# Substitutions in an antibody Fv against a Clostridiaceae helix-turn-helix domain protein

Target sequence: MLSDNIKRLMTVKNITSKKLAEMVGVSPTHISYILNNKREPSMELLNKIATALGVSIDEVFQTKSLNEPSSSSKNTSHDEKKKQISTVAAHLEEKNLTPQKLKLLNDYIDILFNDEF

Starting Fv, heavy and light variable domains: VH: EVQLQESGPSLVKPSQTLSLTCSVTGDSITIGMWSWIRKFPGNKLEYMGYIYDDGETSYHPSLKSRISITRDTSKNQYYLQLNSVTTEDTATYYCASNFNEVWGAGTTVTVSS VL: DIVLTQSPATLSVTPGDSVSLSCRASQSIYKMLHWYQQKSHESPRLLIKYATDLMSGIPSRFSGSGSGTDFTLSINSVETEDFGMYFCQQSYNSHKTFGGGTKLEIK

A model of the two together, with the target as the first chain:
Amino acid sequence: MLSDNIKRLMTVKNITSKKLAEMVGVSPTHISYILNNKREPSMELLNKIATALGVSIDEVFQTKSLNEPSSSSKNTSHDEKKKQISTVAAHLEEKNLTPQKLKLLNDYIDILFNDEF
Amino acid sequence: EVQLQESGPSLVKPSQTLSLTCSVTGDSITIGMWSWIRKFPGNKLEYMGYIYDDGETSYHPSLKSRISITRDTSKNQYYLQLNSVTTEDTATYYCASNFNEVWGAGTTVTVSS
Amino acid sequence: DIVLTQSPATLSVTPGDSVSLSCRASQSIYKMLHWYQQKSHESPRLLIKYATDLMSGIPSRFSGSGSGTDFTLSINSVETEDFGMYFCQQSYNSHKTFGGGTKLEIK
Repeated sequence: MLSDNIKRLMTVKNITSKKLAEMVGVSPTHISYILNNKREPSMELLNKIATALGVSIDEVFQTKSLNEPSSSSKNTSHDEKKKQISTVAAHLEEKNLTPQKLKLLNDYIDILFNDEF
Repeated sequence: EVQLQESGPSLVKPSQTLSLTCSVTGDSITIGMWSWIRKFPGNKLEYMGYIYDDGETSYHPSLKSRISITRDTSKNQYYLQLNSVTTEDTATYYCASNFNEVWGAGTTVTVSS
Repeated sequence: DIVLTQSPATLSVTPGDSVSLSCRASQSIYKMLHWYQQKSHESPRLLIKYATDLMSGIPSRFSGSGSGTDFTLSINSVETEDFGMYFCQQSYNSHKTFGGGTKLEIK
């Protein structure tokens, strides 16, 4: 069960339901309902849960620990988005990022994604 | 031991509003999610929409202009309203709970002049 | 819209045969895929959640596999009570959809 995997990962990472709820920006009741199969989590929330637990989304769906490195899923739209992000990250690794440059870059990203554009 | 039961008319005229009730026993509708699903002649299933524990709803886009899902928590009932029905709305209507783990028996609604 | 394509449309088998039913999604839905059984004159019954998770009270001869776009429901040694319709359903987004179904019938 998806909920059992999330519970297992929470135990391994020593993260409580209350802490997980805080990290993903939902109520502890909302997390409790997901963990007890009373509420269906959105894909967006599952991505936030995976990030909060420090695991991949594929690990969230697994019932047992798996030792395979980055499983090759055939999710072309999701994989394309990840590839685009990796390309930007690789480009930034080639640059000498100072704290001031990083702040400017983050500010610019926020401007680009503002609905006022 | 959760049980759901649909009730309402079996015949509705075109352009009228279809109104159905789902009566729930063995669980509270203030917990989880509660759905309406219909099965057309020819065995095609359509997820019409659902209402969450907090009262928020989600509807099938093709129905959004004419569907309403509401609830009365004091009666432990939730409701389907479908406005401006046509013969294409003839189907068996089901209510279902908690990831559709429990379904009602279904009620067949015919839309005919 | 996420389209789920089930194949074959009809599968004729003898009790004791092992079978596989296919569901293919028009885009990746990870493991947000669920399987239902509907026998004649009955309501649908949830068999499997999240592609692989067998529901309580469902016989162990049923199993699910797959992720992304390709999903399979398997029945080891079909029994007479297994004949009926099988549907897949996705919950990847709020606009949930069903597949067209596979009819499992006696040969």

The site on this helix-turn-helix domain protein had two parts. A loop carrying Asn37, Lys38, Arg39 and Glu40, with helical Tyr33 nearby, mainly faced the heavy chain, although the light chain also reached Glu40. A hydrophobic patch of helical residues Met43, Leu46, Ile57 and Phe61 faced the light chain, as did Met1 and Leu2.

All structures and outcomes came from prediction, not measurement, and real binding may differ. Numbering is sequential along each chain. Binder residues are labelled heavy or light, and unlabelled residues are the target's. Each variant was built on the best design so far, called the reference, and compared with it.

## Light Y30F

The light Y30F variant's predicted engagement with the target faded. Light Tyr30, in CDR-L1, had rested against Met43, Ile57 and Phe61. Phenylalanine removed only the hydroxyl, yet the variant could not be placed reliably. Those packing contacts did not explain why the hydroxyl might matter. The starting design remained the reference.

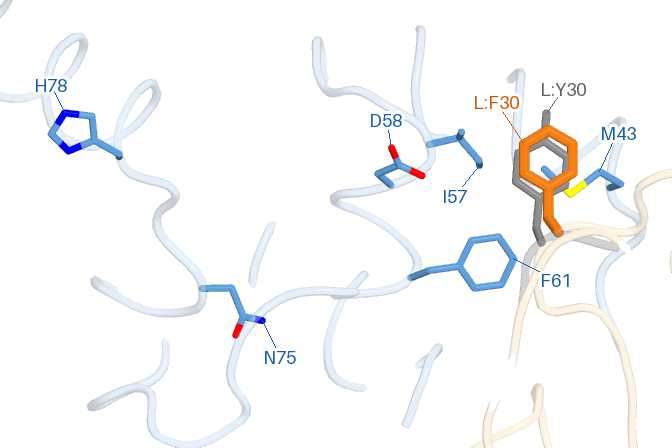
Light Y30F near target Met43, Ile57 and Phe61, with the old side chain gray, the new one orange and target residues blue. Each close-up shows one of several predicted models, with close polar atoms joined by dashes; some don't hold up in repeat predictions, and the text doesn't count them.

## Heavy I31R + heavy F99W + light Y92F

The predicted binding outlook for heavy I31R + heavy F99W + light Y92F was strongly negative. Heavy Ile31 had lain against Tyr33 and Lys38, heavy Phe99 against Asn37, Arg39 and Glu40, and light Tyr92 against Met43. No dependable complex emerged. Arginine may have been repelled by Lys38, or tryptophan may have crowded the loop, but neither was tested alone. The set was dropped.

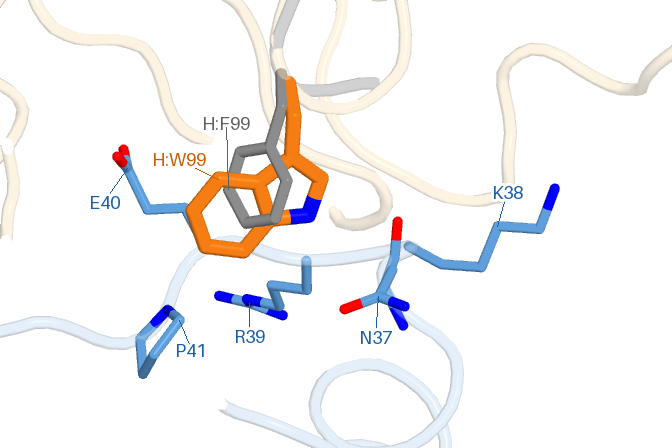
Heavy F99W, overlaid on the earlier pose, beside target Asn37, Arg39 and Glu40.

## Heavy Y52D + heavy F99L + light M32L

Put simply, heavy Y52D + heavy F99L + light M32L was predicted to make the binder hold the target more tightly. Heavy Asp52, in CDR-H2, kept the tyrosine's packing against Arg39 and added a salt bridge. Heavy Leu99, in CDR-H3, covered the same loop residues as the larger phenylalanine. Light Leu32 retained Leu46 and Phe61 and also reached Met43. Any of these could have contributed, and all three entered the new reference.

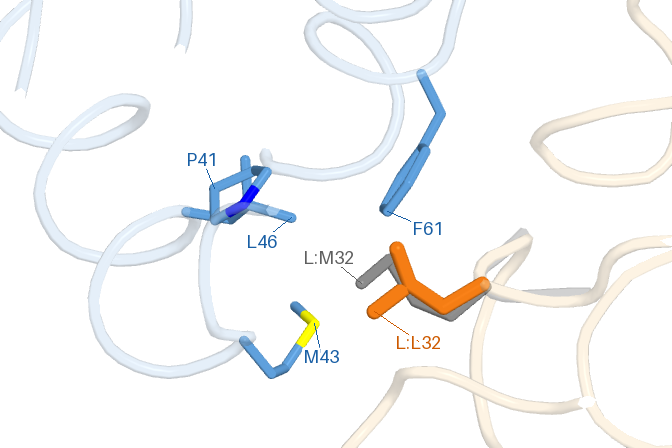
Light M32L among target Met43, Leu46 and Phe61.

## Heavy N100R

With heavy N100R, the binder was expected to bind far less tightly. Heavy Asn100, in CDR-H3, had made no persistent target contact, and the arginine variant had no trustworthy placement. Lost contacts therefore offered no explanation. A long cation may have disturbed the CDR's shape or sat poorly near Lys38. Asparagine stayed.

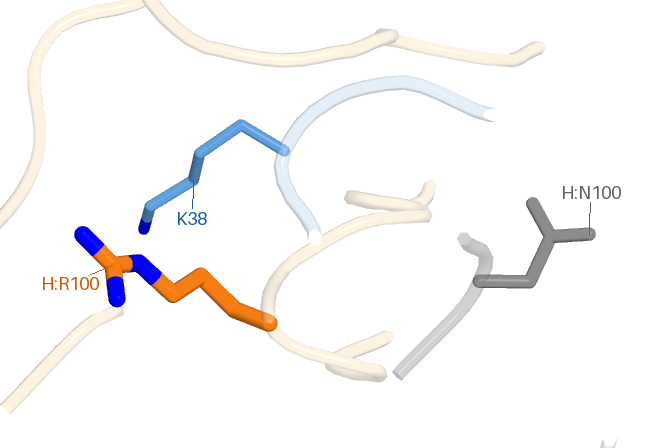
Heavy N100R, overlaid on the earlier pose, near target Lys38.

## Heavy M33Q

Incorporating heavy M33Q was predicted to leave affinity about the same. Heavy Met33, in CDR-H1, had formed a backbone-to-backbone hydrogen bond with Lys38 and leaned on Arg39 and Glu40. Glutamine preserved the Lys38 and Arg39 contacts and traded packing on Glu40 for a hydrogen bond to its backbone, while light Ser91 settled against Glu40. The exchange appeared even, and the reference stood.

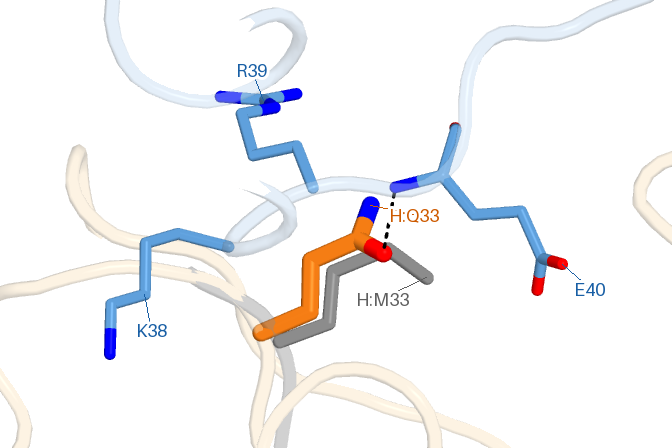
Heavy M33Q beside target Lys38, Arg39 and Glu40.

## Heavy I31W + heavy M33E

Heavy I31W + heavy M33E came out as a likely looser binder than the reference. Heavy Trp31 kept Tyr33 but lost Lys38. Heavy Glu33 gave up methionine's backbone bond and packing and put a negative charge near Glu40. Heavy Asn98 also lost Lys38. Gains elsewhere, including a heavy Asp54 salt bridge to Arg39 and a light His34 hydrogen bond to Glu40, apparently did not offset the repulsion and lost contacts. Neither substitution was kept.

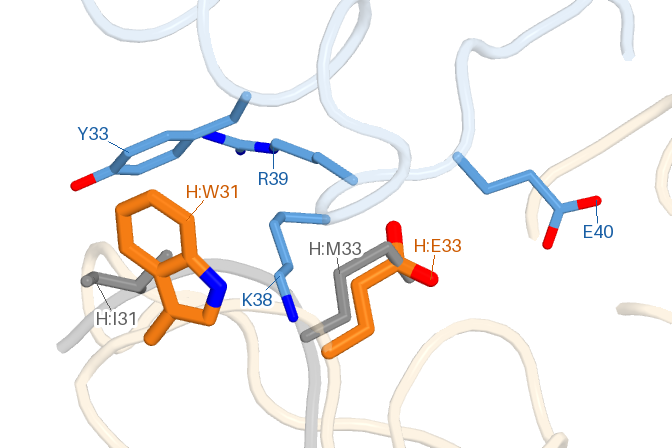
Heavy I31W and heavy M33E with target Tyr33, Lys38, Arg39 and Glu40.

## Heavy N98E + light Y92F

The heavy N98E + light Y92F variant's predicted engagement fell sharply. Heavy Asn98 had contacted Lys38, and light Tyr92 had contacted Met43. Glutamate might have paired with the lysine, though Glu40 was also nearby, and the complex was too uncertain to show either effect. Light Y92F had now appeared in two steep declines, but never alone. Both substitutions were discarded.

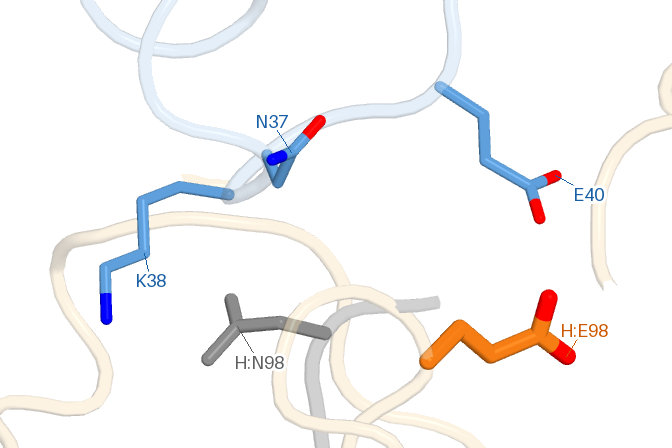
Heavy N98E, overlaid on the earlier pose, near target Asn37, Lys38 and Glu40.

## Heavy M33Y + light Y50V + light S91N

For heavy M33Y + light Y50V + light S91N, the computed binding outlook was much poorer. Heavy Met33 had held the charged loop, light Tyr50 had covered Met1 and Leu2, and light Ser91 had grazed Glu40. The variant found no convincing arrangement. Added bulk at the loop or the loss of a ring against Leu2 could have been responsible. The reference was unchanged.

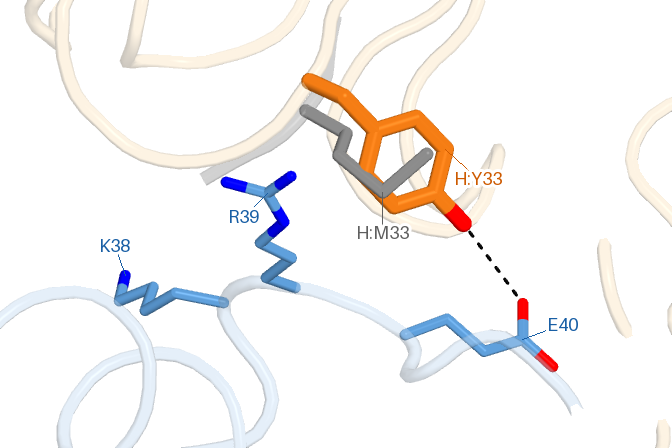
Heavy M33Y beside target Lys38, Arg39 and Glu40.

## Light L32M

In short, light L32M was predicted to leave the binder sticking much as before. The restored methionine touched Met43, Leu46 and Phe61, just as leucine had. The patch seemed to accept either aliphatic side chain, which suggested that the earlier three-substitution gain owed more to the heavy chain. Leucine was retained.

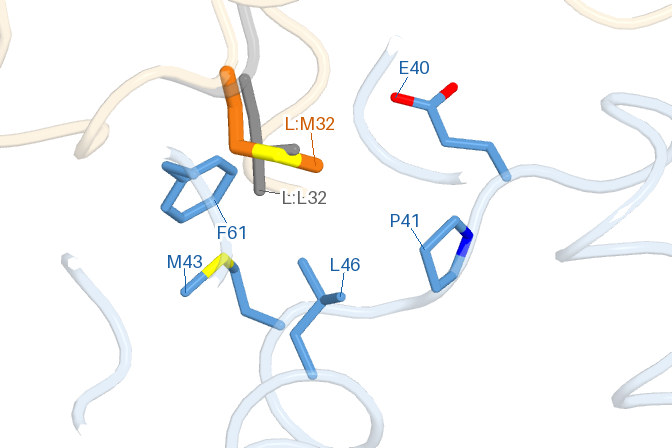
Light L32M among target Met43, Leu46 and Phe61.

## Heavy M33Q + light L32M

With heavy M33Q + light L32M, the binder was expected to bind about as tightly. Heavy Gln33 kept only the backbone bond to Lys38. Light Met32 held Leu46 and Phe61 but exchanged Met43 for Glu40. The shared contacts may have mattered more than those that shifted. The pair was not adopted.

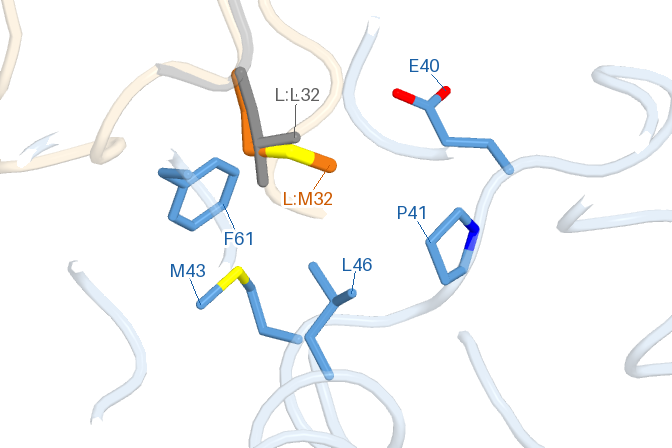
Light L32M near target Glu40, Met43, Leu46 and Phe61, with the old binder overlaid on the new pose.

## Heavy G32N + light L32F

Introducing heavy G32N + light L32F was predicted to reduce affinity greatly. Heavy Gly32 had brushed Tyr33 and Lys38, while light Leu32 had sat in the hydrophobic patch. The variant's position on the target was unresolved. Both substitutions added bulk, so crowding at either place was plausible, as was the loss of glycine's backbone freedom. Neither was carried forward.

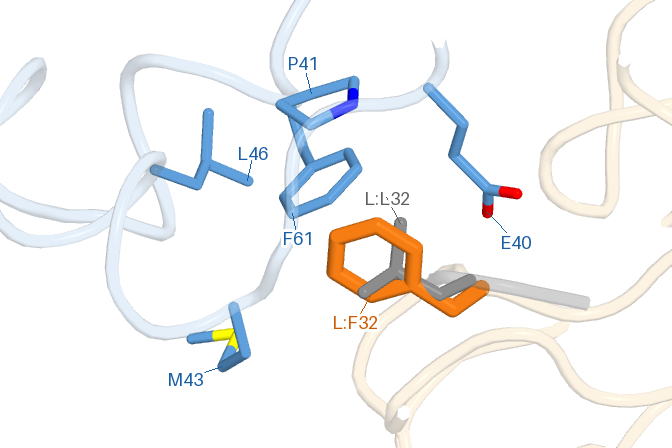
Light L32F among target Met43, Leu46 and Phe61.

## Heavy I31Y + light Y50E + light T52H

Heavy I31Y + light Y50E + light T52H registered as likely far looser than the reference. Heavy Ile31 had packed against Tyr33 and Lys38, and light Tyr50 against Met1 and Leu2, while light Thr52 had no regular partner. No credible binding mode emerged. Glutamate would be a poor match for two nonpolar residues, although its effect was not isolated. The set was dropped.

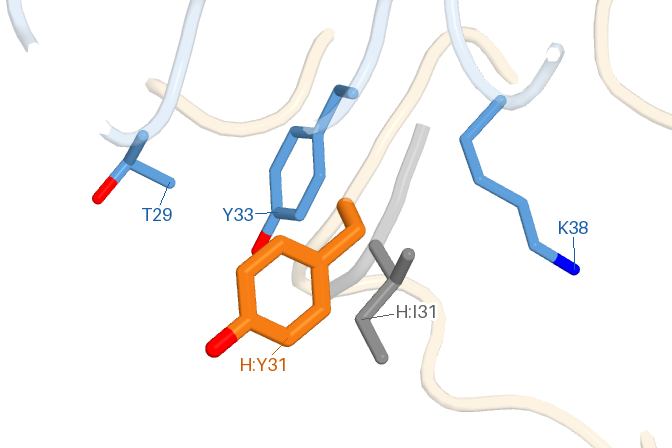
Heavy I31Y, overlaid on the earlier pose, near target Thr29, Tyr33 and Lys38.

## Heavy D27E + light K31R

The heavy D27E + light K31R variant's predicted engagement held steady. Heavy Glu27 maintained the aspartate's salt bridge to Lys38. Light Arg31 lay against Phe61 as lysine had and added a hydrogen bond to its backbone. Light His34 and light Ser91 picked up Glu40. Both swaps conserved charge, and the extra contacts brought no evident benefit, so the reference stood.

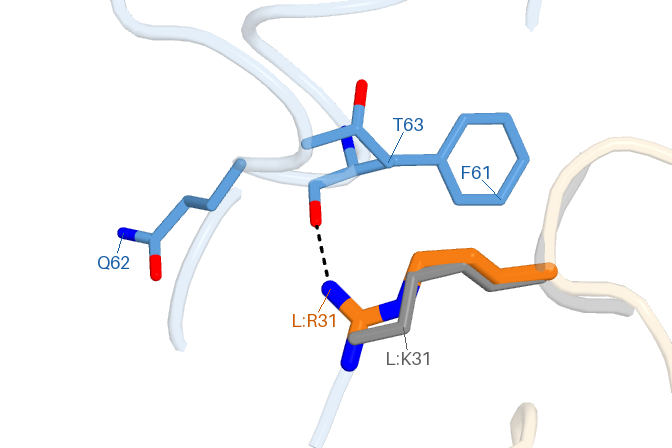
Light K31R near target Phe61, Gln62 and Thr63, with the old binder overlaid on the new pose.

## Light S91R

The modelled binding outlook for light S91R was neutral. Where serine in CDR-L3 had only skimmed Glu40, arginine packed against it and formed a salt bridge. The binder shifted, gaining hydrogen bonds from heavy Asn98 to the Lys38 backbone and from light Tyr50 to Glu40. However, heavy Asp27 lost its Lys38 salt bridge, and heavy Met33 lost its Lys38 backbone bond and Arg39 packing. Gains and losses appeared to cancel, and serine stayed.

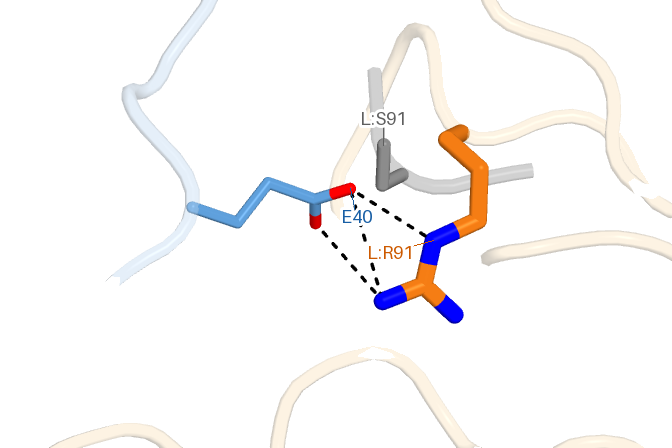
Light S91R beside target Glu40.

## Heavy M33Q + heavy L99V

Simply stated, heavy M33Q + heavy L99V was predicted to tighten the binder's hold. Heavy Gln33 kept the Lys38 backbone bond and Arg39 packing and hydrogen-bonded to the Glu40 backbone. Heavy Val99 retained Arg39 and Glu40 but released Asn37, and light Tyr92 gained a backbone-to-backbone bond with Met43. Since heavy M33Q alone had been neutral, the gain probably came from valine or from the pairing. A smaller side chain may have let the Fv seat better. This variant became the reference.

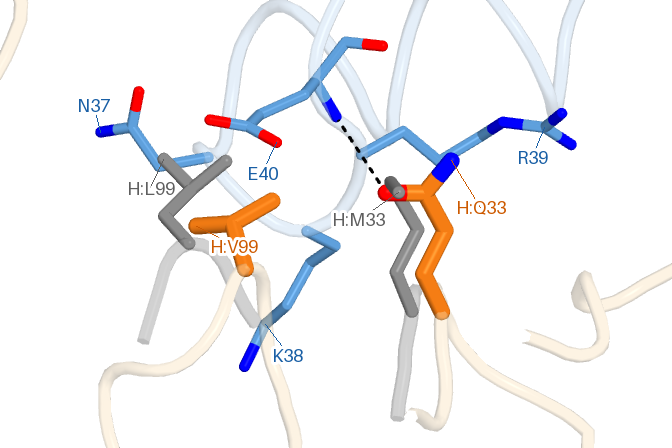
Heavy M33Q and heavy L99V with target Asn37, Lys38, Arg39 and Glu40.

## Heavy T30D + heavy V99L

With heavy T30D + heavy V99L, weaker binding was expected. Heavy Asp30, like threonine, only brushed Tyr33. Heavy Leu99 regained Asn37 and light Ser91 met Glu40, but light Tyr92 lost its backbone bond to Met43. This fitted a preference for valine, although a cost from the new aspartate could not be excluded. Neither substitution was kept.

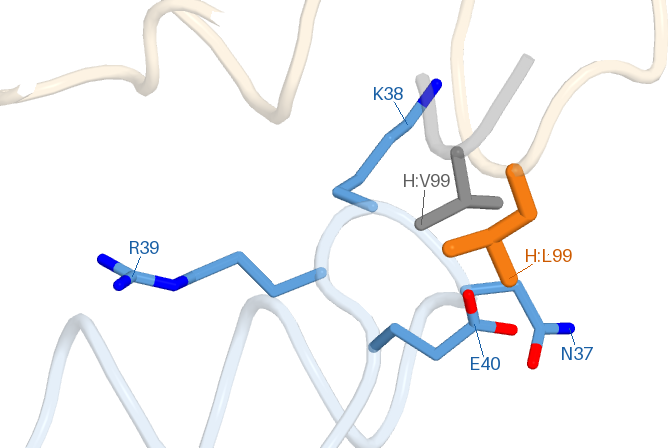
Heavy V99L beside target Asn37, Arg39 and Glu40.

## Heavy D52Y + heavy V99F + light N93T

Incorporating heavy D52Y + heavy V99F + light N93T left predicted affinity roughly unaltered. Heavy Tyr52 packed against Arg39 without the salt bridge, and heavy Phe99 added Asn37 to valine's contacts. Neither residue at light 93 engaged the target consistently. The light Tyr92 backbone bond again disappeared with a larger residue at heavy 99. Opposing effects may have been hidden here, and the reference stood.

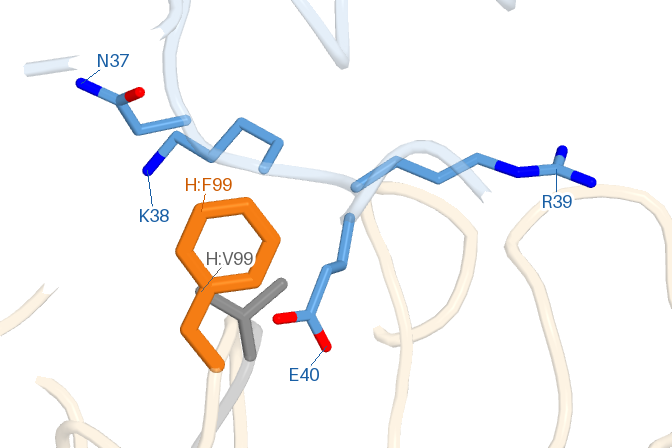
Heavy V99F beside target Asn37, Arg39 and Glu40.

## Heavy D52Y

Heavy D52Y came out as a likely tighter binder than the reference. Tyrosine gave up the salt bridge but still lay against Arg39, and light Ser91 gained packing on Glu40. An aromatic ring can complement arginine's flat guanidinium group, and with heavy Asp53 available to pair with Arg39, another acid may have been redundant. The result suggested that heavy V99F or light N93T had masked this benefit in the preceding variant. Tyrosine was carried forward.

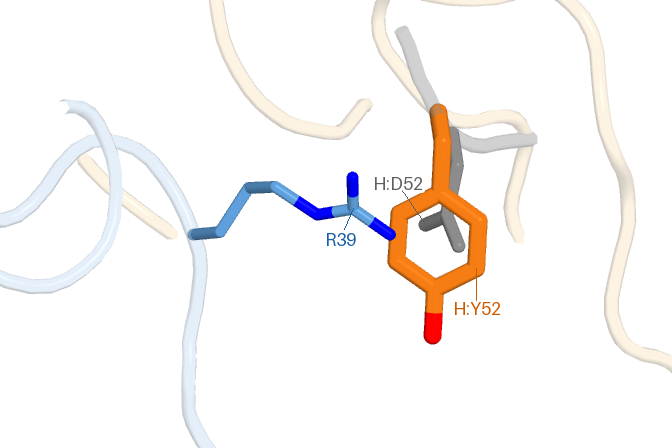
Heavy D52Y beside target Arg39.

## The final design and what the target favors

The heavy D52Y variant was the best design overall. It differed from the start by heavy M33Q + heavy F99V + light M32L and was predicted to bind far better, with moderate confidence in the modelled interface.

Final Fv sequence: VH: EVQLQESGPSLVKPSQTLSLTCSVTGDSITIGQWSWIRKFPGNKLEYMGYIYDDGETSYHPSLKSRISITRDTSKNQYYLQLNSVTTEDTATYYCASNVNEVWGAGTTVTVSS VL: DIVLTQSPATLSVTPGDSVSLSCRASQSIYKLLHWYQQKSHESPRLLIKYATDLMSGIPSRFSGSGSGTDFTLSINSVETEDFGMYFCQQSYNSHKTFGGGTKLEIK

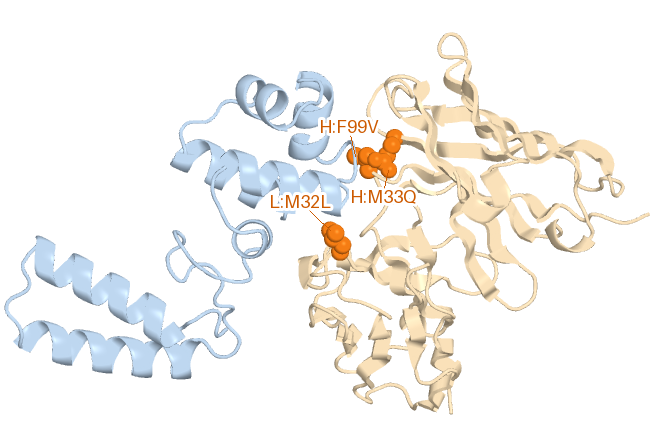
The whole final complex, with the target pale blue, the binder pale orange and side chains that differ from the start as orange spheres.

At the charged loop, the predictions favored close fit over additional salt bridges. Heavy Ile31 packed against Tyr33 and Lys38, and neutral heavy Gln33 bonded to the backbones of Lys38 and Glu40. Arg39 was best served by an aromatic ring at heavy 52 alongside the acid at heavy 53. Heavy 99 appeared to suit compact valine, which finally lay against Asn37, Lys38 and Arg39. Glu40 was met by light Lys49, light Lys96, light His34 and light Ser91, although heavy Glu101 left a like charge nearby.

On the hydrophobic side, the predictions favored tyrosine over phenylalanine at light 30 and accepted leucine or methionine at light 32. Lysine or arginine at light 31 could lie against Phe61. Light Tyr50 covered Leu2, and light Tyr92 held Met43 through packing and a backbone bond.

The predictions disfavored heavy N100R and light Y30F individually. Evidence from combined substitutions, and so less certain, also argued against an acid at heavy 33 or heavy 98, larger residues at heavy 31, heavy 32 or light 32, a ring at heavy 33, and replacing light Tyr50 or light Tyr92.